Student: The target is a group-specific protein from Bacillaceae. Its site combines a leucine-rich helical surface with neighbouring strand and loop residues.

Target sequence: MFDPTAFENMKVVIEGALYDRDLDGELSIFDRNDYINAAKLSRRYEVSFTDQPNCQHDLYCTFIMEAGLENLAAELLQSAHSDKLAGCQIFVKVSFKHQYETSIFQKIEETLKAIWGEERSIKQLILSDPFSNQSLITNEVVVAFNRLVYEEQMNDIEAMIDYMTLSLKELRTVILTSK

Starting minibinder: SRVEELARERPGLPILGMRTVRFRVVINGVDHYKDFVLLEVRDGDRIYYVVYTYLVRVGSDEPTLVDRNVFERQ

The predicted pose of the binder on its target:
């Protein structure tokens, strides 16, 4: 039976904290995915939410937790919880639409670096239809934590949710004030 | 490197632990099992995780090795 306890415990904590914010009306969760890749023996958990449910396709955040083969092998095989491989990668993705302009891309990066700090890497992925007359592109910006996160580090979850919420608010401002 | 060497050969080293993870997959309309055999292997002062991946047609007792991965424990 595939049962990586540390991954499950971290998932339950994050999911519970996000659903508490949903119940309070601060966020609106609209999608969840819990993937197991049988080809690679890897796992990915995603939760997507917005702070404005009437416009969820315009701007939303996805929390992502990934464990690859080496991470899961370390977790399933270790008799003690000291193995540095027995953790997961965390990503925060924000998806939104804006015009294709260098000044907007730069402002997005500056805004997210101010929120998440210099230790996180930021990658913007642009999606557009080459045959569309639309001037707007979809930007999927990913903030990567660049280190494994472990079960004992879950005390910081409320601060992380606050940063995700702030990211939505600040990026909305960037989009609304840009031409 | 030692990691590459272990990935190419089935080691005769001490096995400290083992777990198996099994998935059911369908290939060309035929049911198979995908088995991940996870081994904790000692080589001197170092520990490695060695993962053998097998494909087995349901009803067959003849597994085919389709992948092997080796990771050094930190």
């Amino acid at each position: 039976m595939f049962d990586p306890t540390a991954f499950e415990n971290m998932k339950v904590v994050i999911e519970g904290a996000l659903y508490d914010r949903d119940l309070d009306g601060e966020l609106s969760i609209f999608d969840r995915n819990d993937y197991i890749n049988a080809a690679k023996l890897s796992r990915r958990y995603e939760v997507s939410f917005t702070d404005q449910p009437n416009c969820q396709h315009d701007l939303y955040c996805t929390f992502i937790m990934e464990a690859g083969l080496e991470n899961l092998a370390a977790e399933l095989l270790q008799s003690a919880h000291s193995d540095k491989l027995a953790g997961c990668q965390i990503f925060v993705k924000v998806s939104f639409k804006h015009q294709y302009e260098t000044s907007i891309f730069q402002k997005i990066e500056e805004t997210l670096k101010a929120i998440w700090g210099e230790e996180r890497s930021i990658k913007q992925l642009i999606l557009s239809d080459p045959f569309s007359n639309q001037s707007l592109i979809t930007n999927e910006v990913v903030v990567a934590f660049n280190r494994l996160v472990y079960e004992e580090q879950m005390n910081d979850i409320e601060a992380m949710i606050d940063y995700m919420t702030l990211s939505l608010k600040e990026l909305r401002t960037v989009i609304l004030t840009s031409k | 490197s030692r990691v590459e060497e272990l990935a190419r050969e089935r080691p005769g080293l001490p096995i400290l632990g083992m777990r198996t993870v099994r998935f059911r997959v369908v290939i060309n309309g035929v049911d198979h099992y995908k088995d991940f055999v996870l081994l904790e292997v000692r080589d001197g002062d170092r520990i490695y995780y060695v993962v053998y991946t097998y494909l087995v047609r349901v009803g067959s007792d003849e597994p085919t090795l389709v992948d092997r991965n080796v990771f050094e424990r930190q």

How are its mutants judged?

Tutor: All structures and binding outcomes here are computed, not measured. Each mutant is built on the best design so far, the incumbent, and compared with it.

Student: With arginine in place of binder Phe71, which lies against target Leu69 and Glu70, does the binder attach better?

Tutor: No, it is predicted to attach less well. No reliable pose emerges, but a charge probably suits that leucine less than a ring does.

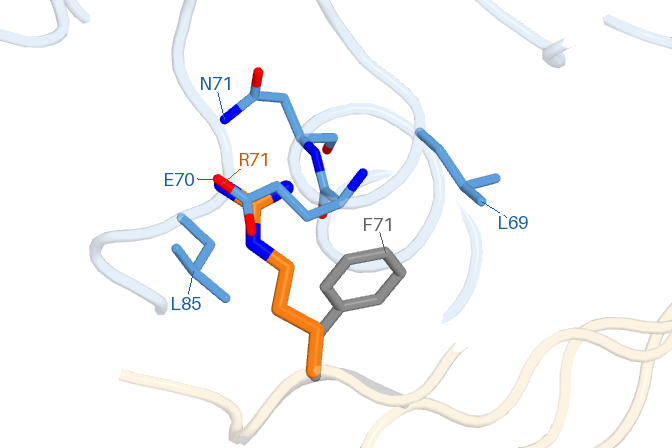
Arginine in place of Phe71, overlaid on the earlier pose near target Leu69 and Glu70, with the old side chain gray, the new orange and the target blue. Here and below, any dashes link polar atoms that lie close in one sampled model; some don't hold up in repeat predictions, and the text doesn't count them.

Student: Binder Arg19 touches target Leu76 and hydrogen-bonds to its backbone. What's the verdict on aspartate there?

Tutor: Neutral, with predicted binding unchanged. Aspartate only grazes target Leu76 and Leu77, so that hydrogen bond seems dispensable.

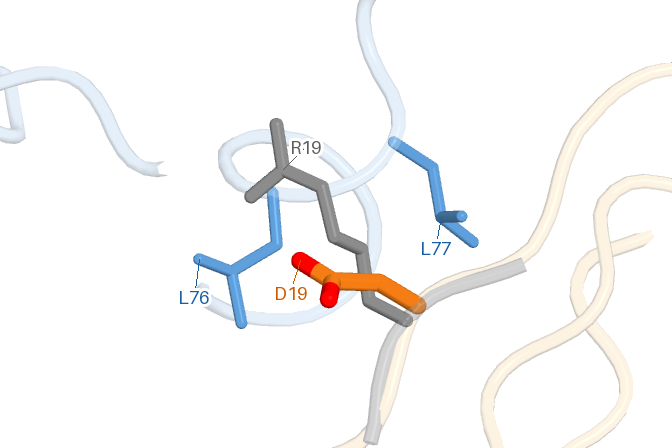
Aspartate in place of Arg19, near target Leu76 and Leu77.

Student: Does arginine in place of binder Lys34, which brushes target Ala38 and Ala39, help or hurt?

Tutor: It helps in the prediction, and Arg34 joins the incumbent. It rests against target Ala39, perhaps because its broad, flat tip covers that loop better.

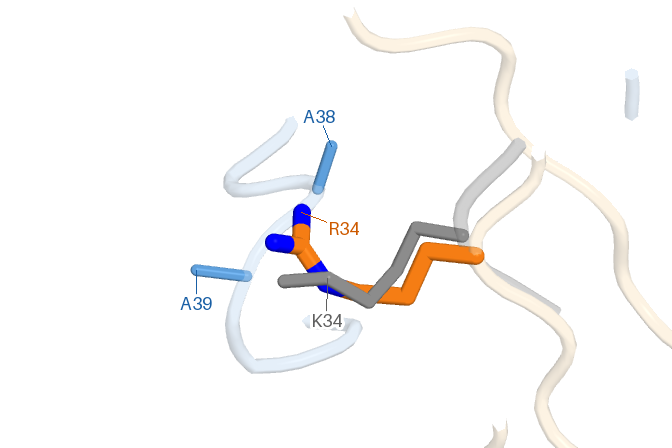
Arginine in place of Lys34, near target Ala38 and Ala39.

Student: Binder Val21 meets target Phe2 and Leu41. Does tyrosine there improve attachment?

Tutor: No, modelled attachment weakens. Tyrosine keeps target Phe2 and reaches Met1 and Leu76 but leaves Leu41, suggesting it is too large for valine's niche.

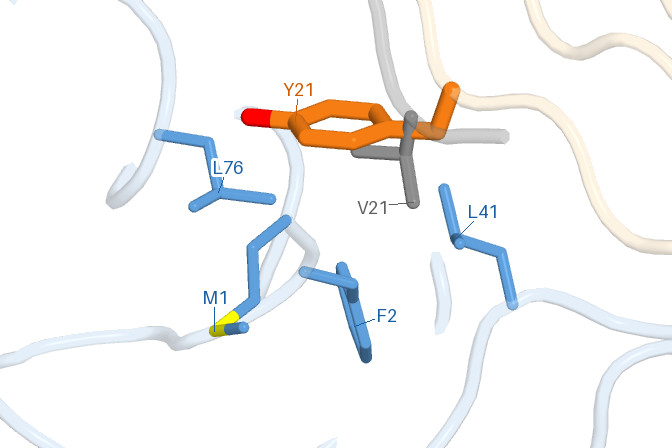
Tyrosine in place of Val21, near target Met1, Phe2, Leu41 and Leu76.

Student: What's the verdict on isoleucine in place of binder Met18, alanine in place of Arg19 and isoleucine in place of Phe36?

Tutor: Met18 skims target Leu77, Arg19 holds target Leu76 and here forms a salt bridge with Asp3, and Phe36 covers target Ala38, Lys40 and Leu41. The verdict is unfavourable, with weaker predicted binding. The binder shifts, losing Arg19's polar bonds and position 36's contact with target Lys40. Since position 19 tolerates aspartate, the missing ring is a plausible but unproven cause.

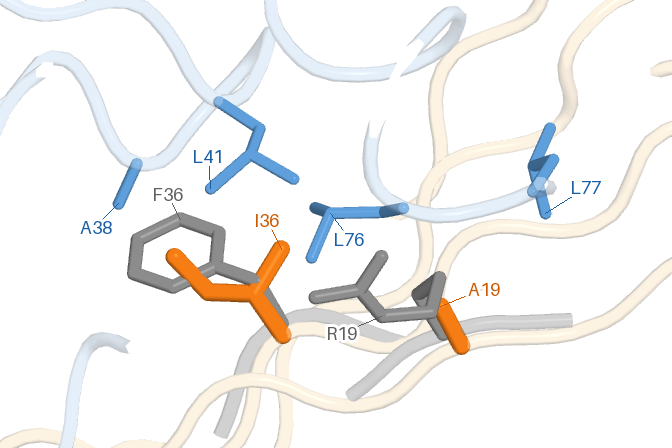
Isoleucine in place of Phe36 and alanine in place of Arg19, near target Ala38, Leu41 and Leu76, with the old binder overlaid on the new pose.

Student: Does it help or hurt to put methionine in place of binder Arg19, isoleucine in place of Asn69 and glutamine in place of Arg73?

Tutor: Arg19 has those same partners, Asn69 touches target Leu69, and Arg73 meets target Asp83 and hydrogen-bonds to Ser79. The set neither helps nor hurts predicted binding. Methionine retains target Leu76, isoleucine retains Leu69 and glutamine hydrogen-bonds to Asp83, apparently an even trade.

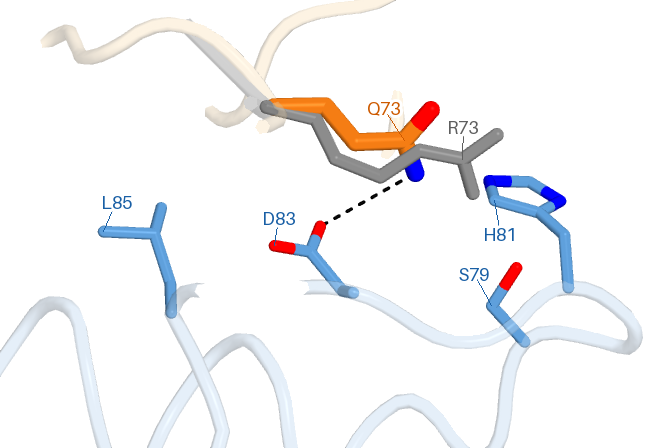
Glutamine in place of Arg73, near target Ser79 and Asp83.

Student: Binder Leu38 sits against target Ala73, Leu76 and Leu77. Is attachment better with phenylalanine?

Tutor: No, it is computed to be poorer. The ring adds target Leu41, Leu69 and Leu72, while binder Phe36 loses target Ala38. Crowding may outweigh the extra contact.

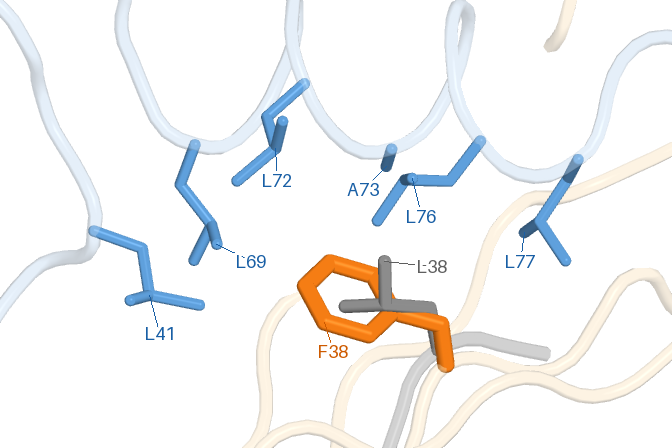
Phenylalanine in place of Leu38, near target Leu41, Ala73, Leu76 and Leu77.

Student: What's the verdict on methionine in place of binder Phe23, which contacts target Ile36, Ala38 and Leu41?

Tutor: Neutral. Expected binding holds, although methionine keeps only target Ala38. This ring appears replaceable.

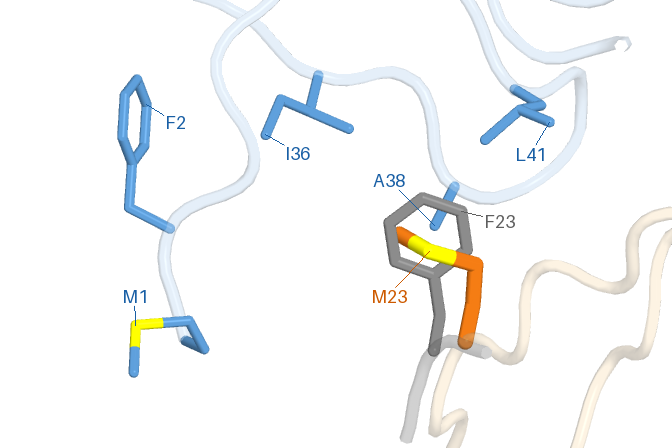
Methionine in place of Phe23, near target Ile36, Ala38 and Leu41.

Student: Binder Glu40 hydrogen-bonds to target Ser79. Does phenylalanine there help or hurt?

Tutor: It hurts predicted binding. The ring leans on target Leu77, which probably fails to repay the lost hydrogen bond.

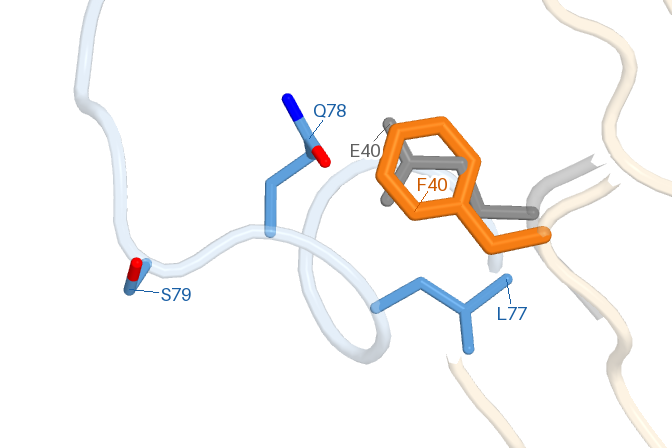
Phenylalanine in place of Glu40, near target Leu77 and Ser79.

Student: Does the binder attach better with tryptophan in place of its Arg34, asparagine in place of Phe71 and tyrosine in place of Glu72?

Tutor: Arg34 touches target Ala39, Phe71 covers target Leu69 and Glu70, and Glu72 grazes target Leu85. This mutant is predicted to attach far less well. It has no dependable pose, though losing Phe71 is a suspect, given the result with arginine there.

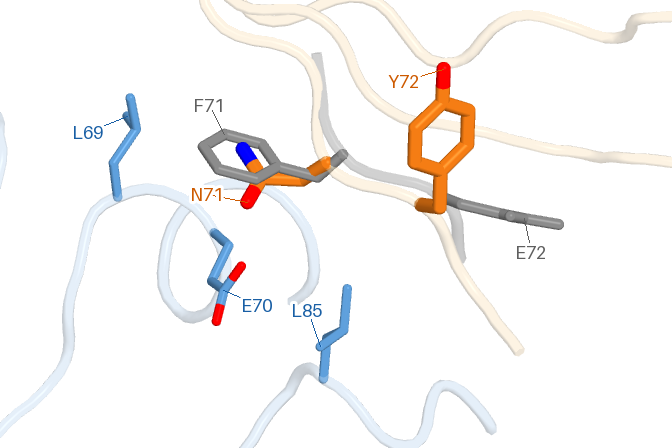
Asparagine in place of Phe71 and tyrosine in place of Glu72, overlaid on the earlier pose near target Leu69, Glu70 and Leu85.

Student: And the verdict on glycine in place of binder Phe23, alanine in place of Leu38 and aspartate in place of Glu40?

Tutor: The originals engage the target around Leu41, Leu76 and Ser79, respectively. The prediction is very unfavourable, with much weaker binding. Placement is uncertain, but shortening all three side chains plausibly hollows out the binding face.

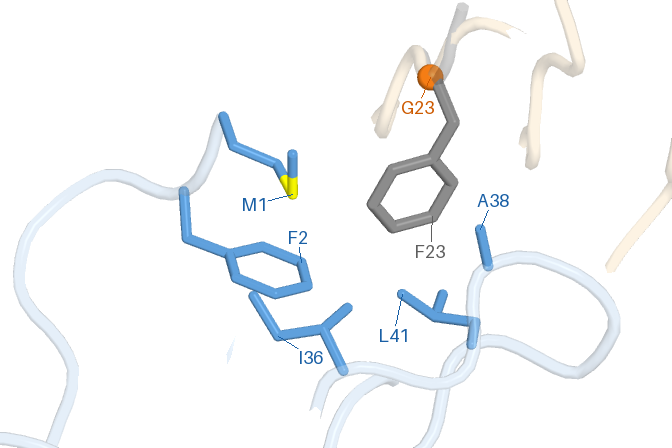
Glycine in place of Phe23, overlaid on the earlier pose near target Ile36, Ala38 and Leu41.

Student: Do phenylalanine in place of binder Tyr49, leucine in place of Glu72 and valine in place of Arg73 help or hurt?

Tutor: Tyr49 contacts target Ala74, Leu77 and Leu85 and hydrogen-bonds to Asp83. Glu72 skims target Leu85, and Arg73 engages target Ser79 and Asp83. The changes help predicted binding, and all enter the incumbent. Phenylalanine lies against target Ala73, Ala74, Leu77, Ser79 and Ser82, and valine against His81, Ser82 and Leu85, while leucine hardly reaches Glu70. Binder Ile47 also gains target His81. Nonpolar side chains may fit this helix and loop more snugly, but no single change can take the credit.

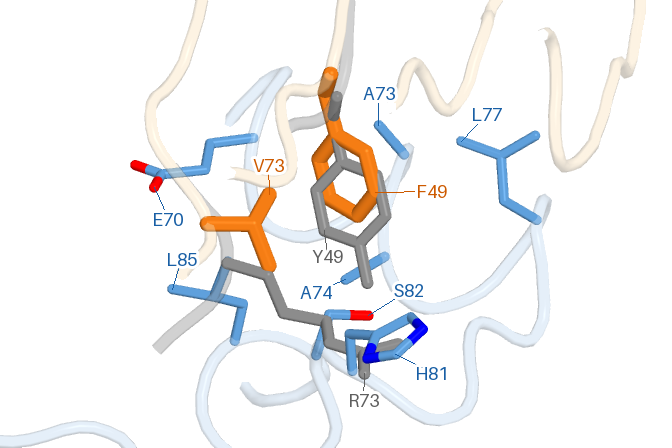
Phenylalanine in place of Tyr49 and valine in place of Arg73, near target Ala74, Leu77, His81 and Leu85.

Student: Is attachment better with glutamate in place of binder Arg22, alanine in place of Arg42 and leucine in place of Phe49?

Tutor: Arg22 has no lasting target partner, Arg42 brushes target His81, and Phe49 sits as just described. Modelled attachment is about as before. Glutamate and alanine make no stable contact, while leucine keeps target Ala73, Ala74 and Ser82, which may suffice. The incumbent stays.

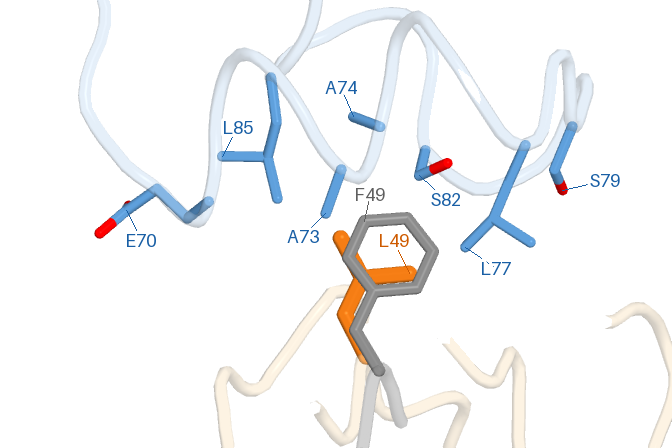
Leucine in place of Phe49, near target Ala73, Ala74 and Ser82.

Student: What's the verdict on phenylalanine in place of binder Arg19, histidine in place of Glu40 and lysine in place of Phe71?

Tutor: Arg19 and Glu40 hydrogen-bond to target Leu76 and Ser79, and Phe71 covers target Leu69 and Glu70. It is unfavourable, with far weaker predicted binding. No trustworthy pose remains, but positions 40 and 71 each suffer when changed alone, so both may contribute.

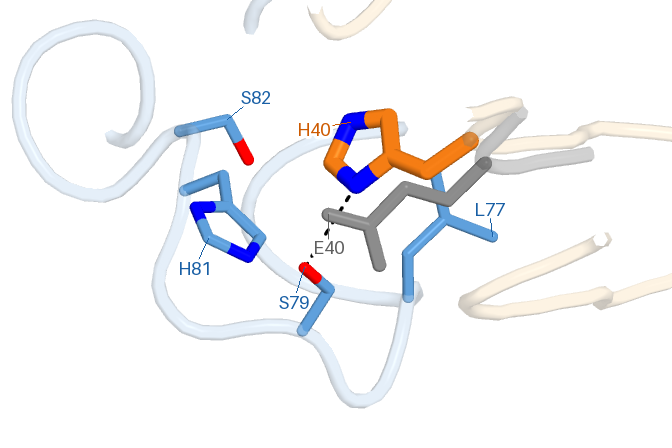
Histidine in place of Glu40, near target Leu77, Ser79 and His81.

Student: Do tryptophan in place of binder Arg34, lysine in place of Leu38 and serine in place of Phe49 help or hurt?

Tutor: Arg34 meets target Ala39, while Leu38 and Phe49 share target Ala73 and Leu77. The changes hurt computed binding badly. The new contacts are uncertain, but charged and polar groups probably suit that greasy helix poorly.

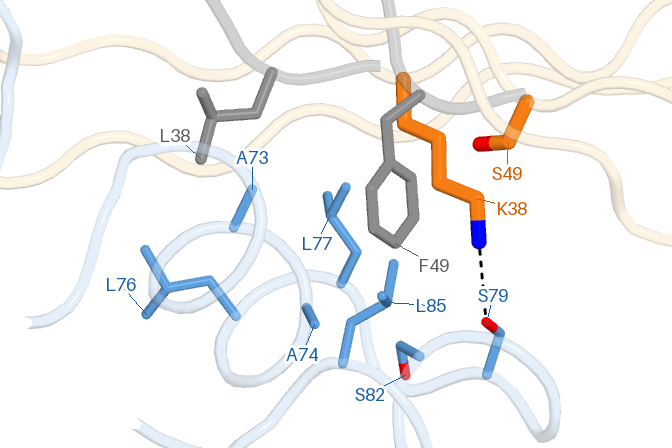
Serine in place of Phe49 and lysine in place of Leu38, near target Ala73, Leu76 and Leu77.

Student: Does attachment improve with valine in place of binder Phe23, tyrosine in place of Arg42 and phenylalanine in place of Asn69?

Tutor: Phe23 contacts target Ile36, Ala38 and Leu41, Arg42 grazes target His81, and Asn69 touches target Leu69. Predicted attachment stays much the same. Valine scarcely reaches target Leu41 and tyrosine finds no steady partner, but phenylalanine spans target Lys40 and Leu69, possibly compensating.

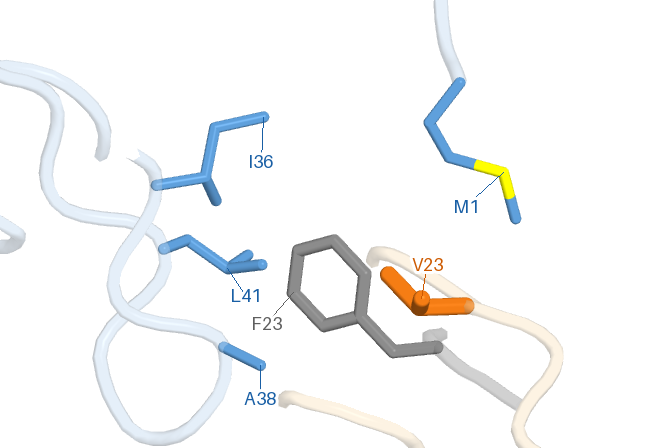
Valine in place of Phe23, near target Ile36, Ala38 and Leu41.

Student: Your verdict on phenylalanine in place of binder Val21, tyrosine in place of Phe36 and isoleucine in place of Phe49?

Tutor: Val21 meets target Phe2 and Leu41, Phe36 spans target Ala38 through Leu41, and Phe49 bridges the target's helix and loop. The verdict is unfavourable, as predicted binding weakens. Tyrosine gains backbone hydrogen bonds along its stretch, but isoleucine loses target Ser79 and Ser82, and the ring at 21 leaves target Leu41. That echoes tyrosine at 21, so bulk there may be responsible.

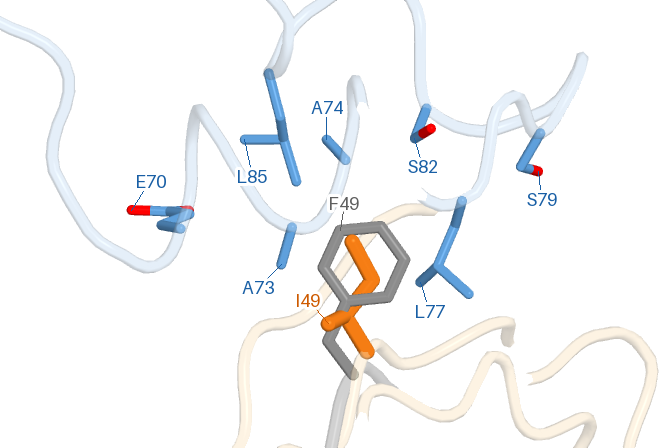
Isoleucine in place of Phe49, near target Ala73, Ala74 and Leu77.

Student: Do tryptophan in place of binder Met18, methionine in place of Phe36 and histidine in place of Phe71 help or hurt?

Tutor: Met18 skims target Leu77, Phe36 spans target Ala38 through Leu41, and Phe71 covers target Leu69 and Glu70. The set hurts predicted binding greatly. Methionine loses target Ala39 and Lys40, while the other two keep their partners. Contacts alone don't explain so large a drop, though histidine's polarity may matter.

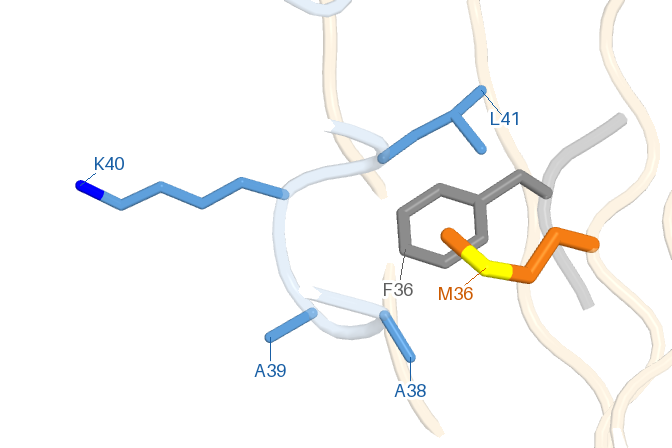
Methionine in place of Phe36, near target Ala38, Ala39, Lys40 and Leu41.

Student: Which design comes out best?

Tutor: The incumbent carrying Arg34, Phe49, Leu72 and Val73. Its interface is confidently modelled, and it is predicted to bind far better than the start.

Its sequence: SRVEELARERPGLPILGMRTVRFRVVINGVDHYRDFVLLEVRDGDRIYFVVYTYLVRVGSDEPTLVDRNVFLVQ

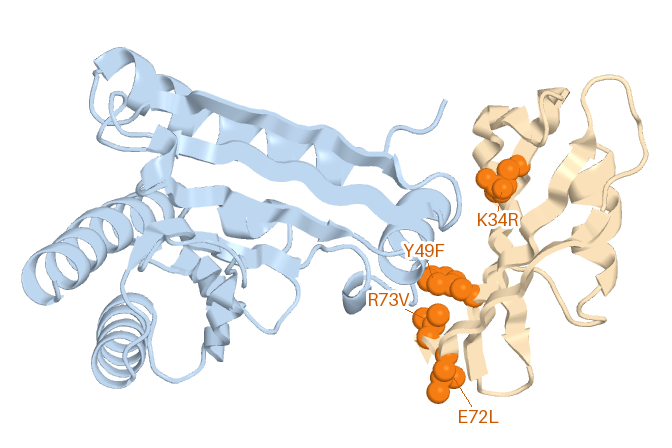
The whole complex, with the target pale blue, the binder pale orange and side chains that differ from the start as orange spheres.

Student: So what does this target want from a binder?

Tutor: The predictions favour a mostly nonpolar sheet face with carefully sized side chains. On the binder, that means compact valine at 21, leucine at 38 against the target helix, and phenylalanine at 71 over target Leu69. They also favour arginine at 34 beside target Ala39 and glutamate at 40 bonding to target Ser79.

On evidence from combined changes only, they favour phenylalanine at binder position 36, phenylalanine or leucine at 49, and valine at 73 alongside leucine at 72. Positions 19 and 23 look more forgiving. The predictions argue against rings at 21, 38 or 40, polar replacements at 71, and shrinking or charging several interface residues together.